# Fitting a minibinder to a phage tail terminator protein

The surface covered by the binder lay on a phage tail terminator protein from Turicimonas muris, where a short helical stretch and several strands presented a mixture of nonpolar, aromatic and charged side chains. The binder was a miniprotein of 68 residues. All structures and binding outcomes described here were predicted from models of the two proteins together, and none was measured.

Target sequence, possibly one domain of the full protein: MNFDINRVIEHIRGTCSSFEGRVAGAVQYAENALKTEENPDYPCAYVVLDNETAEDNVGMNEYDQKVNLTFSVIVFVANAELGDRRGQLMNDQIALLRPEVFKSLLRYSPDKSLFTPFEFESGSVIYMDAVRMIYSFDFSTSYRLAYDDTWQKVEQSDLAQYKQAQVDLLVNQTDPVTGIYSVGDK

Starting binder sequence: NNLGEEAGDLMILSPKVLRVALQQARQGNFSPETRKEMAKRVKKNLKYFEYDEESKKLIRKLIEALES

Predicted structure:
């Protein structure tokens, strides 16, 4: 089951024009946060996978397990003016970005066949000083683990291939023998 | 104040970022030059910000992984 962060990044890049394409992933965030001494252009955002939490397997006959997945859109905004000591202008920037982020992500899915539409979980200020504010928008989605995701499926597929090879051998014999095809390996 | 000026470009590190960075460092996904610079910056970061105990543990593990 592959939750493609790159699709989410590209979606935000295409739908949240305020970032001007300055949306990146966890590796770039870690490098920018830990390596560089330069301020990147603001506003910018980073999409960071948080965790996965599995619920109980509830399948009675076949495996059926829900997995909840959370991720964050971590937004950086700069203090536009010296003297904004209460952070009013940075809070105003977040207030302008919030509806844009919500319209981009609420009910979006990078793959509707696998991942439930995104839901907003929480928003919080992670950090603020006179220069910048870092705000996290936290979202959730879920997917299911089913029989096709199990070792049991692998085992069944190996047996089916073996049985098909036995049938193929019987069919490919020259001059079909009456009855053999009906008594193949069952 | 010198401390404030030295911290001007530093970013506080969330547990989410720290866990991702640690995983990437353990997988060898940073070049030797990048690891060296990251370790330097993480140590500087630990000195200038107050972190909770979970974050401090992650930061120390990250430094260890970057310098290994």
């Amino acid at each position: 089951m592959n939750f493609d962060i790159n699709r989410v990044i590209e979606h935000i890049r295409g739908t949240c024009s305020s970032f001007e394409g300055r949306v990146a992933g966890a590796v770039q965030y870690a490098e920018n946060a830990l390596k560089t001494e330069e301020n990147p252009d603001y506003p910018c955002a980073y999409v960071v996978l948080d965790n996965e939490t599995a619920e109980d397997n509830v399948g009675m006959n076949e495996y059926d397990q829900k997995v909840n997945l959370t991720f964050s859109v971590i937004v950086f905004v700069a203090n536009a003016e010296l003297g904004d000591r209460r952070g009013q202008l940075m809070n105003d920037q977040i207030a302008l970005l919030r509806p844009e982020v919500f319209k981009s992500l609420l009910r979006y899915s990078p793959d509707k066949s696998l991942f439930t539409p995104f839901e907003f979980e929480s928003g919080s200020v992670i950090y603020m000083d006179a220069v910048r504010m870092i705000y996290s928008f936290d979202f959730s989605t879920s997917y299911r683990l089913a029989y096709d995701d199990t070792w049991q499926k692998v085992e069944q597929s190996d047996l089916a291939q073996y049985k098909q090879a036995q049938v193929d051998l019987l069919v490919n014999q020259t001059d079909p023998v009456t009855g053999i095809y009906s008594v193949g390996d069952k | 104040n010198n401390l404030g000026e030295e911290a001007g470009d530093l970013m506080i590190l969330s547990p989410k970022v720290l866990r991702v960075a640690l995983q990437q460092a353990r997988q060898g996904n940073f070049s030797p030059e990048t690891r060296k610079e990251m370790a330097k910056r993480v140590k500087k970061n630990l000195k200038y910000f107050e972190y909770d105990e979970e974050s401090k543990k992650l930061i120390r593990k990250l430094i260890e992984a970057l310098e290994s």

The helical part of the site ran from target A26 to L34 and gave way to a loop at K35. The strands contributed target V48, D50, S72, I74, R132, I134 and the segment from V125 to D129, followed by A130 in a loop. Each mutant was built on the best design so far, called the current lead, and compared with it.

## 1. R41->K

The first mutation replaced an arginine in the binder's second helix with lysine. The starting design could not be placed reliably on the target, so R41 had no assignable contacts. Under R41->K, binding to the target was predicted to be better, and the mutant became the current lead.

The complex now had a defined arrangement, in which K41 only grazed target L34 and T36. Lysine keeps the positive charge with a smaller end group and may have been easier to accommodate, but such light contacts did not explain the gain.

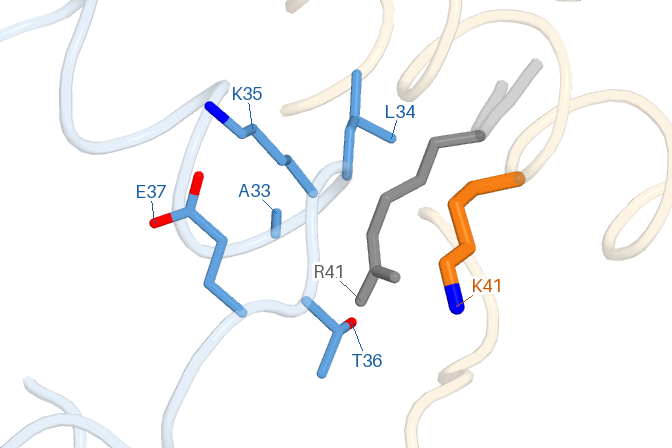
R41->K beside target A33, L34, K35, T36 and E37, with the old side chain in gray, the new one in orange and target residues in blue. Here and below, any dashes link polar atoms that lie close in one sampled model; the text goes by what most predictions agree on, which may be fewer bonds.

## 2. S14->D

Binder S14, in the loop before the first helix, brushed against target I126. With S14->D included, the binder was predicted to track the current lead closely, and the mutation was not kept.

The aspartate rested more fully on target I126. Binder V17 gained contact with target A33 and L34, and binder K41 with target L34. A hydrogen bond from binder T34 to target K35 disappeared, as did a close approach between the like charges of binder E37 and target E37. In this arrangement, the gains and losses apparently cancelled.

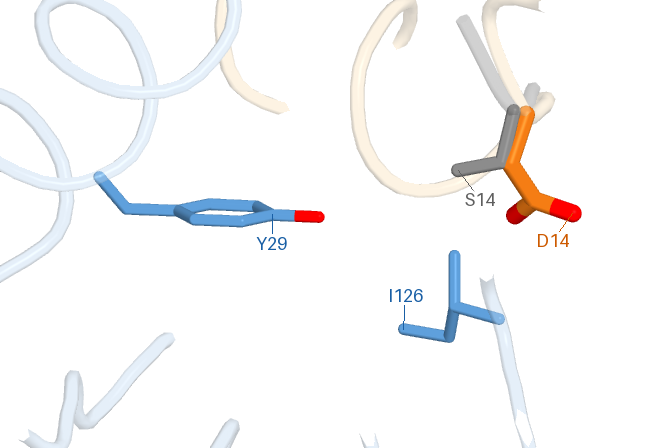
S14->D with target Y29 and I126.

## 3. I12->P/K16->H

Binder I12, a loop residue, lay against target Y127. Binder K16, in the first helix, formed salt bridges with target D50 and D138, hydrogen-bonded to S72 and S136, and touched I74. For I12->P/K16->H, the model expected binding to rise, and both mutations passed into the current lead.

P12 contacted target A33 and I134 as well as Y127. H16 gave up the salt bridges, hydrogen-bonded to target Y29 and leaned on Y29, I74 and I126. Binder V17 reached target A33 and L34, binder V42 left L34, and the two chains' E37 residues moved apart. Proline may have stiffened the loop while histidine suited the aromatic and aliphatic surface, but this mutant alone could not apportion the credit.

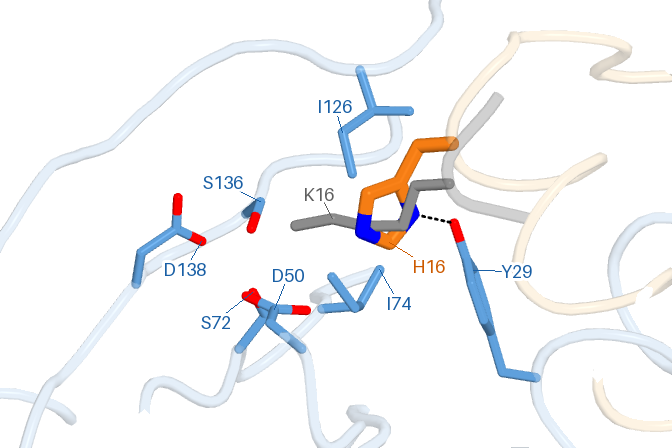
K16->H among target Y29, D50, S72, I74, I126, S136 and D138.

## 4. A21->L

Binder A21, in the first helix, made only glancing contact with target A30 and L34. Under A21->L, predicted binding was far worse, and alanine was retained.

The mutant had no dependable position on the target. A light contact need not mean there is room to fill: the methyl group of alanine probably occupied a tight space, where a larger side chain would push the helices apart or disturb the binder's own fold.

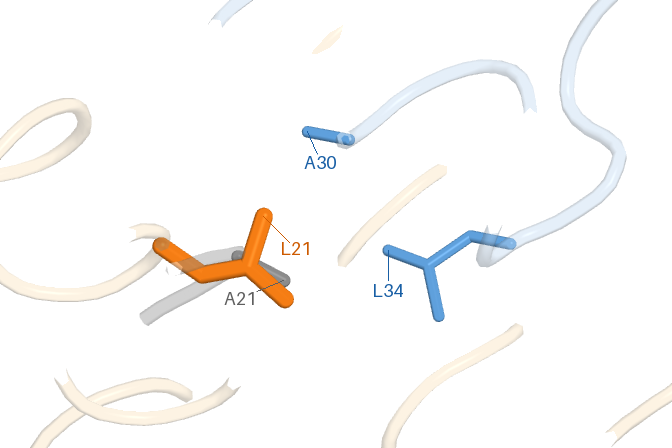
A21->L next to target A30 and L34.

## 5. M38->I

Binder M38, in the second helix, rested on target E31 and L34. As long as M38->I was included, the binder was expected to underperform the current lead, so methionine stayed.

I38 kept target L34 but exchanged E31 for K35. Binder K41 lost its packing against target K35, and binder P12 its contact with target Y127. Methionine is long and flexible, whereas isoleucine branches close to the backbone. That difference in shape probably altered how the helix sat, although both residues are hydrophobic.

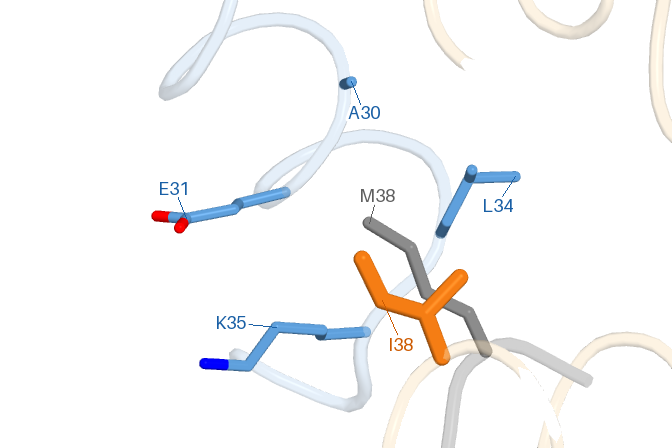
M38->I with target A30, E31, L34 and K35.

## 6. L10->I/A21->Y

Binder L10, in the loop before the first helix, skimmed target Y127 and D129, while binder A21 lightly met target A30 and L34. For L10->I/A21->Y, the model expected binding to fall sharply, and neither mutation was adopted.

No reliable complex emerged. Tyrosine is bulkier still than the leucine already tried at position 21, so crowding there was a plausible cause. The effect of L10->I could not be separated from it.

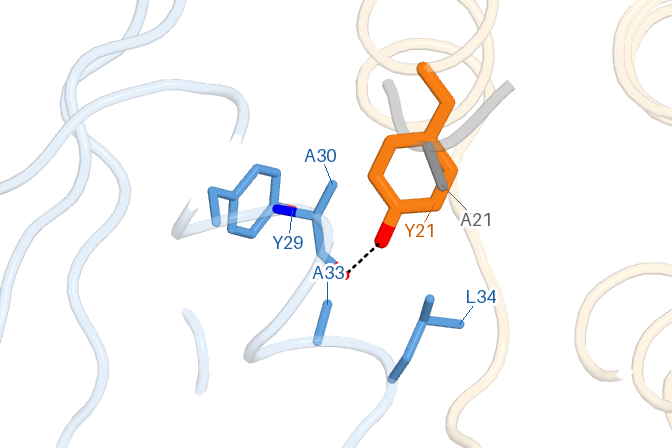
A21->Y near target Y29, A30, A33 and L34.

## 7. H16->K

This mutation restored the original lysine while leaving binder P12 in place. Binder H16 had hydrogen-bonded to target Y29 and touched Y29, I74 and I126. Under H16->K, predicted binding was essentially unaffected, and the current lead kept histidine.

K16 recovered the salt bridges to target D50 and D138 and the hydrogen bonds to S72 and S136, and lay along I126 and S136. Position 16 thus seemed to have comparable options, one using the target's acidic groups and one its tyrosine. Since proline held the level without histidine, I12->P was the likelier source of the gain in mutant 3.

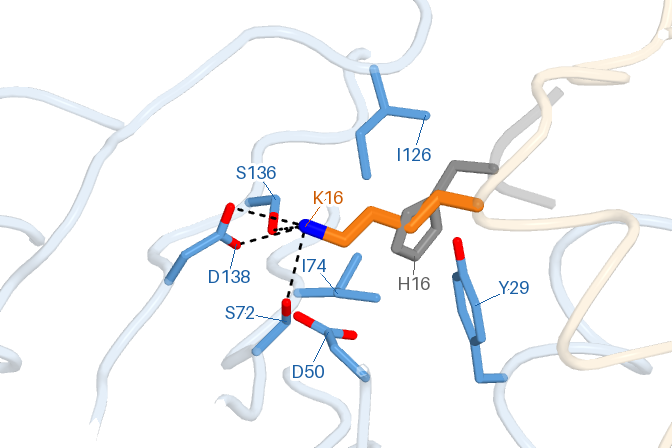
H16->K among target Y29, D50, S72, I74, I126, S136 and D138.

## 8. L62->K

Binder L62, in the third helix, just reached target L34. With L62->K present, the binder was predicted to bind less well than the current lead, and the mutation was dropped.

K62 made no consistent contact with the target, although binder K41 gained packing against target L34. The loss of so marginal a contact hardly accounted for the result. Leucine may have helped hold the binder's helices together, a role poorly suited to a charged side chain.

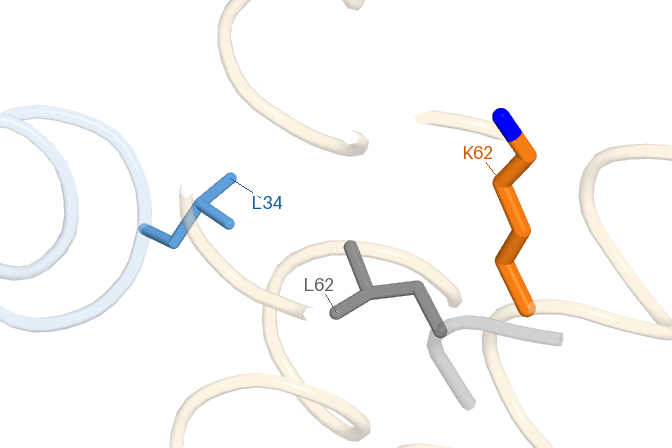
L62->K with target L34.

## 9. F30->T/L62->M

Binder F30, in the loop between the first and second helices, covered target V27, A30 and E31. Binder L62 lay at the fringe of target L34. For F30->T/L62->M, the model expected a steep fall in binding, and the current lead stood.

The mutant could not be positioned with confidence. Methionine preserved the nonpolar character of position 62, whereas threonine replaced a broad ring with a small polar group. The loss of the ring was therefore the stronger suspect, though the pair did not isolate it.

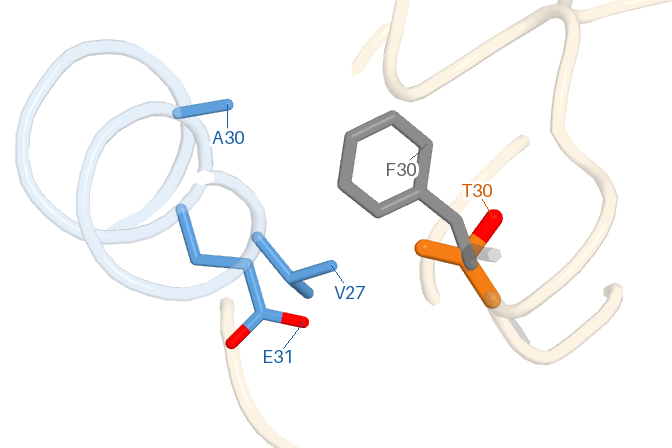
F30->T beside target V27, A30 and E31, with the mutant laid onto the earlier design's pose.

## 10. F30->L

Here binder F30, with its ring across target V27, A30 and E31, was changed alone. Under F30->L, binding was predicted to be worse, and phenylalanine remained.

L30 retained only target V27. Binder N29 lost its contact with target V27 and binder V17 lost target L34, while binder V42 gained L34. Leucine apparently supplied enough nonpolar surface to preserve a defined complex, but lacked the breadth to span this face of the target helix.

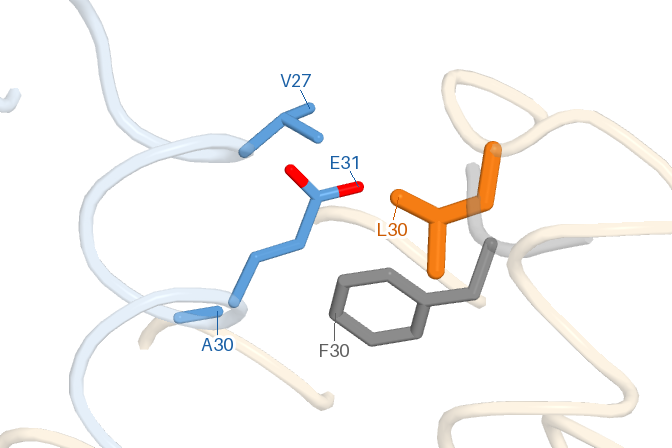
F30->L with target V27, A30 and E31.

## 11. K41->H

In the current lead, binder K41 lay against target K35 and hydrogen-bonded to its backbone. As long as K41->H was included, the binder was expected to keep pace with the current lead, and lysine was left in place.

H41 hydrogen-bonded to the backbone of target L34 and K35 and touched K35 and T36. Binder V20 lost contact with target V48, and binder M38 with target E31. Both lysine and histidine can donate hydrogen bonds at the end of the target helix, so a full positive charge seemed unnecessary here. Arginine can donate them too, and its poorer showing may have reflected its greater reach and bulk.

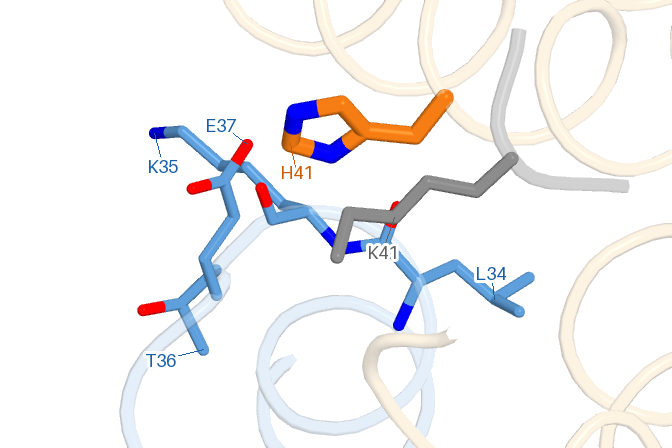
K41->H beside target L34, K35, T36 and E37.

## 12. V17->I

Binder V17, in the first helix, sat against target Y29, A33 and L34. For V17->I, the model expected binding to rise substantially, and the mutant became the current lead.

I17 kept those contacts and also reached target I126 and Y127, bridging the helical and strand parts of the site. The binder shifted, and its N-terminal loop engaged the target more closely. Binder G8 formed a backbone-to-backbone hydrogen bond with target A130, binder D9 hydrogen-bonded to target Y127, and binder L10 settled against target M128. Contacts were lost between binder P12 and target Y127, binder H16 and target I126, and binder M38 and target E31.

One extra carbon probably filled a hydrophobic gap that valine had left open. The size of the predicted gain likely also reflected the new seating of the loop.

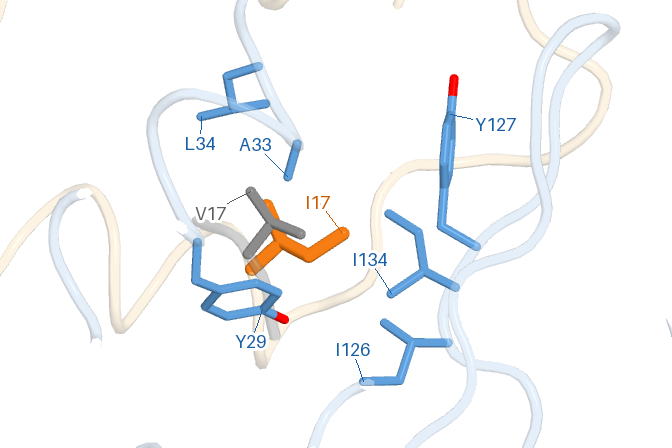
V17->I among target Y29, A33, L34, I126, Y127 and I134.

## 13. L3->F/N45->D

Binder L3, near the N-terminus, had no lasting contact with the target, and binder N45, in the second helix, only grazed target Y127. Under L3->F/N45->D, predicted binding was about the same, and neither mutation was carried forward.

Neither F3 nor D45 engaged the target steadily, so both positions appeared peripheral. The hydrogen bond from binder D9 to target Y127 was lost without evident cost, suggesting that it contributed little on its own.

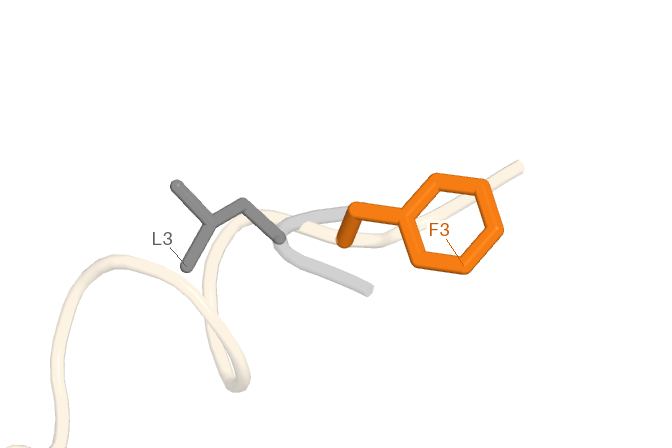
L3->F with the old binder laid onto the new pose and no target residue close enough to be drawn.

## 14. S14->D

The mutation from mutant 2 was now made in a lead containing P12, H16 and I17, where binder S14 rested on target I126. With S14->D included, the binder was predicted to underperform the current lead by a wide margin, and serine was kept.

D14 still touched target I126, but the binder moved. Binder P12 regained target Y127, while the links from binder G8, D9 and L10 to target A130, Y127 and M128, respectively, all disappeared. These were the very interactions that had arrived with I17. A carboxylate beside a hydrophobic residue was probably tolerable in the earlier arrangement but incompatible with the closer seating of the loop. The same mutation could thus be neutral in one background and costly in another.

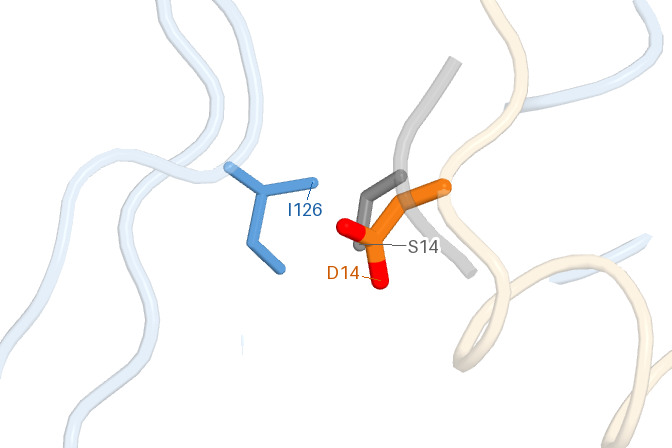
S14->D beside target I126.

## 15. F30->G

Binder F30 still lay across target V27, A30 and E31. For F30->G, the model expected binding to drop severely, and the current lead was unchanged.

No trustworthy placement remained. Glycine removed the side chain altogether and probably loosened the loop as well. Together with the leucine and threonine mutants, this suggested that the ring was an anchor, even with I17 present.

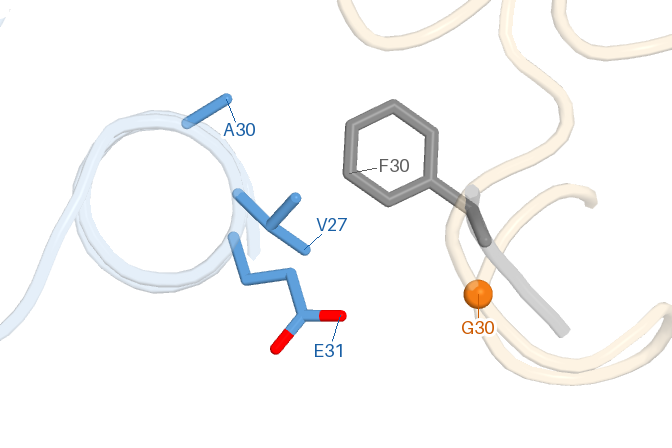
F30->G near target V27, A30 and E31, with the mutant laid onto the earlier design's pose.

## What the target wants from a binder

The best design overall was mutant 12, carrying I12->P/K16->H/V17->I/R41->K. It was predicted to bind far better than the starting design, with a confidently modelled interface.

Final binder sequence: NNLGEEAGDLMPLSPHILRVALQQARQGNFSPETRKEMAKKVKKNLKYFEYDEESKKLIRKLIEALES

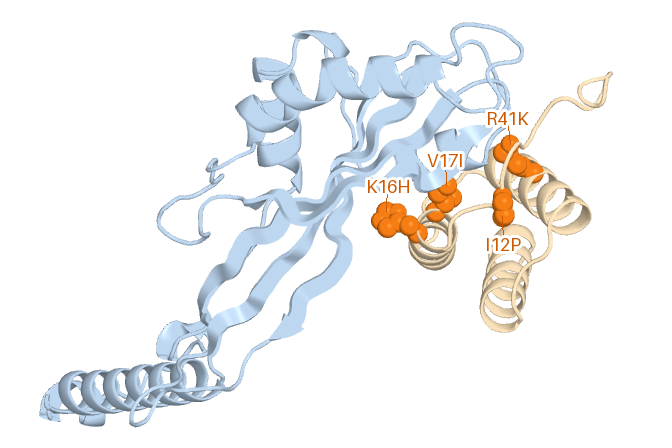
The whole final complex, with the target in pale blue, the binder in pale orange and the side chains that differ from the start as orange spheres.

The predictions favored closely fitted nonpolar side chains along the target helix. Isoleucine at binder position 17 joined target Y29, A33 and L34 to I126 and Y127, and a broad aromatic ring at binder position 30 covered target V27, A30 and E31. Flexible methionine suited binder position 38, against target A30 and L34. Binder L13 and V42 also met target L34, and binder V20 met target A26, Y29 and V48, though these positions were never varied.

On the strand side, the predictions favored a loop lying close enough for binder L10 and M11 to form backbone hydrogen bonds with target M128, and binder G8 with target A130. Small, neutral serine was preferred at binder position 14, and proline probably helped at 12.

The polar positions allowed more choice. Histidine and lysine fared alike at binder positions 16 and 41 when compared before I17 was introduced. In the final model, binder H16 hydrogen-bonded to target Y29 and D50, and binder K41 formed a salt bridge with target D129, though near the like charge of target R132.

The predictions argued against bulk at binder position 21, smaller side chains at 30, branched isoleucine at 38, arginine at 41, lysine at 62, and aspartate at 14 once the loop was seated against the target strand.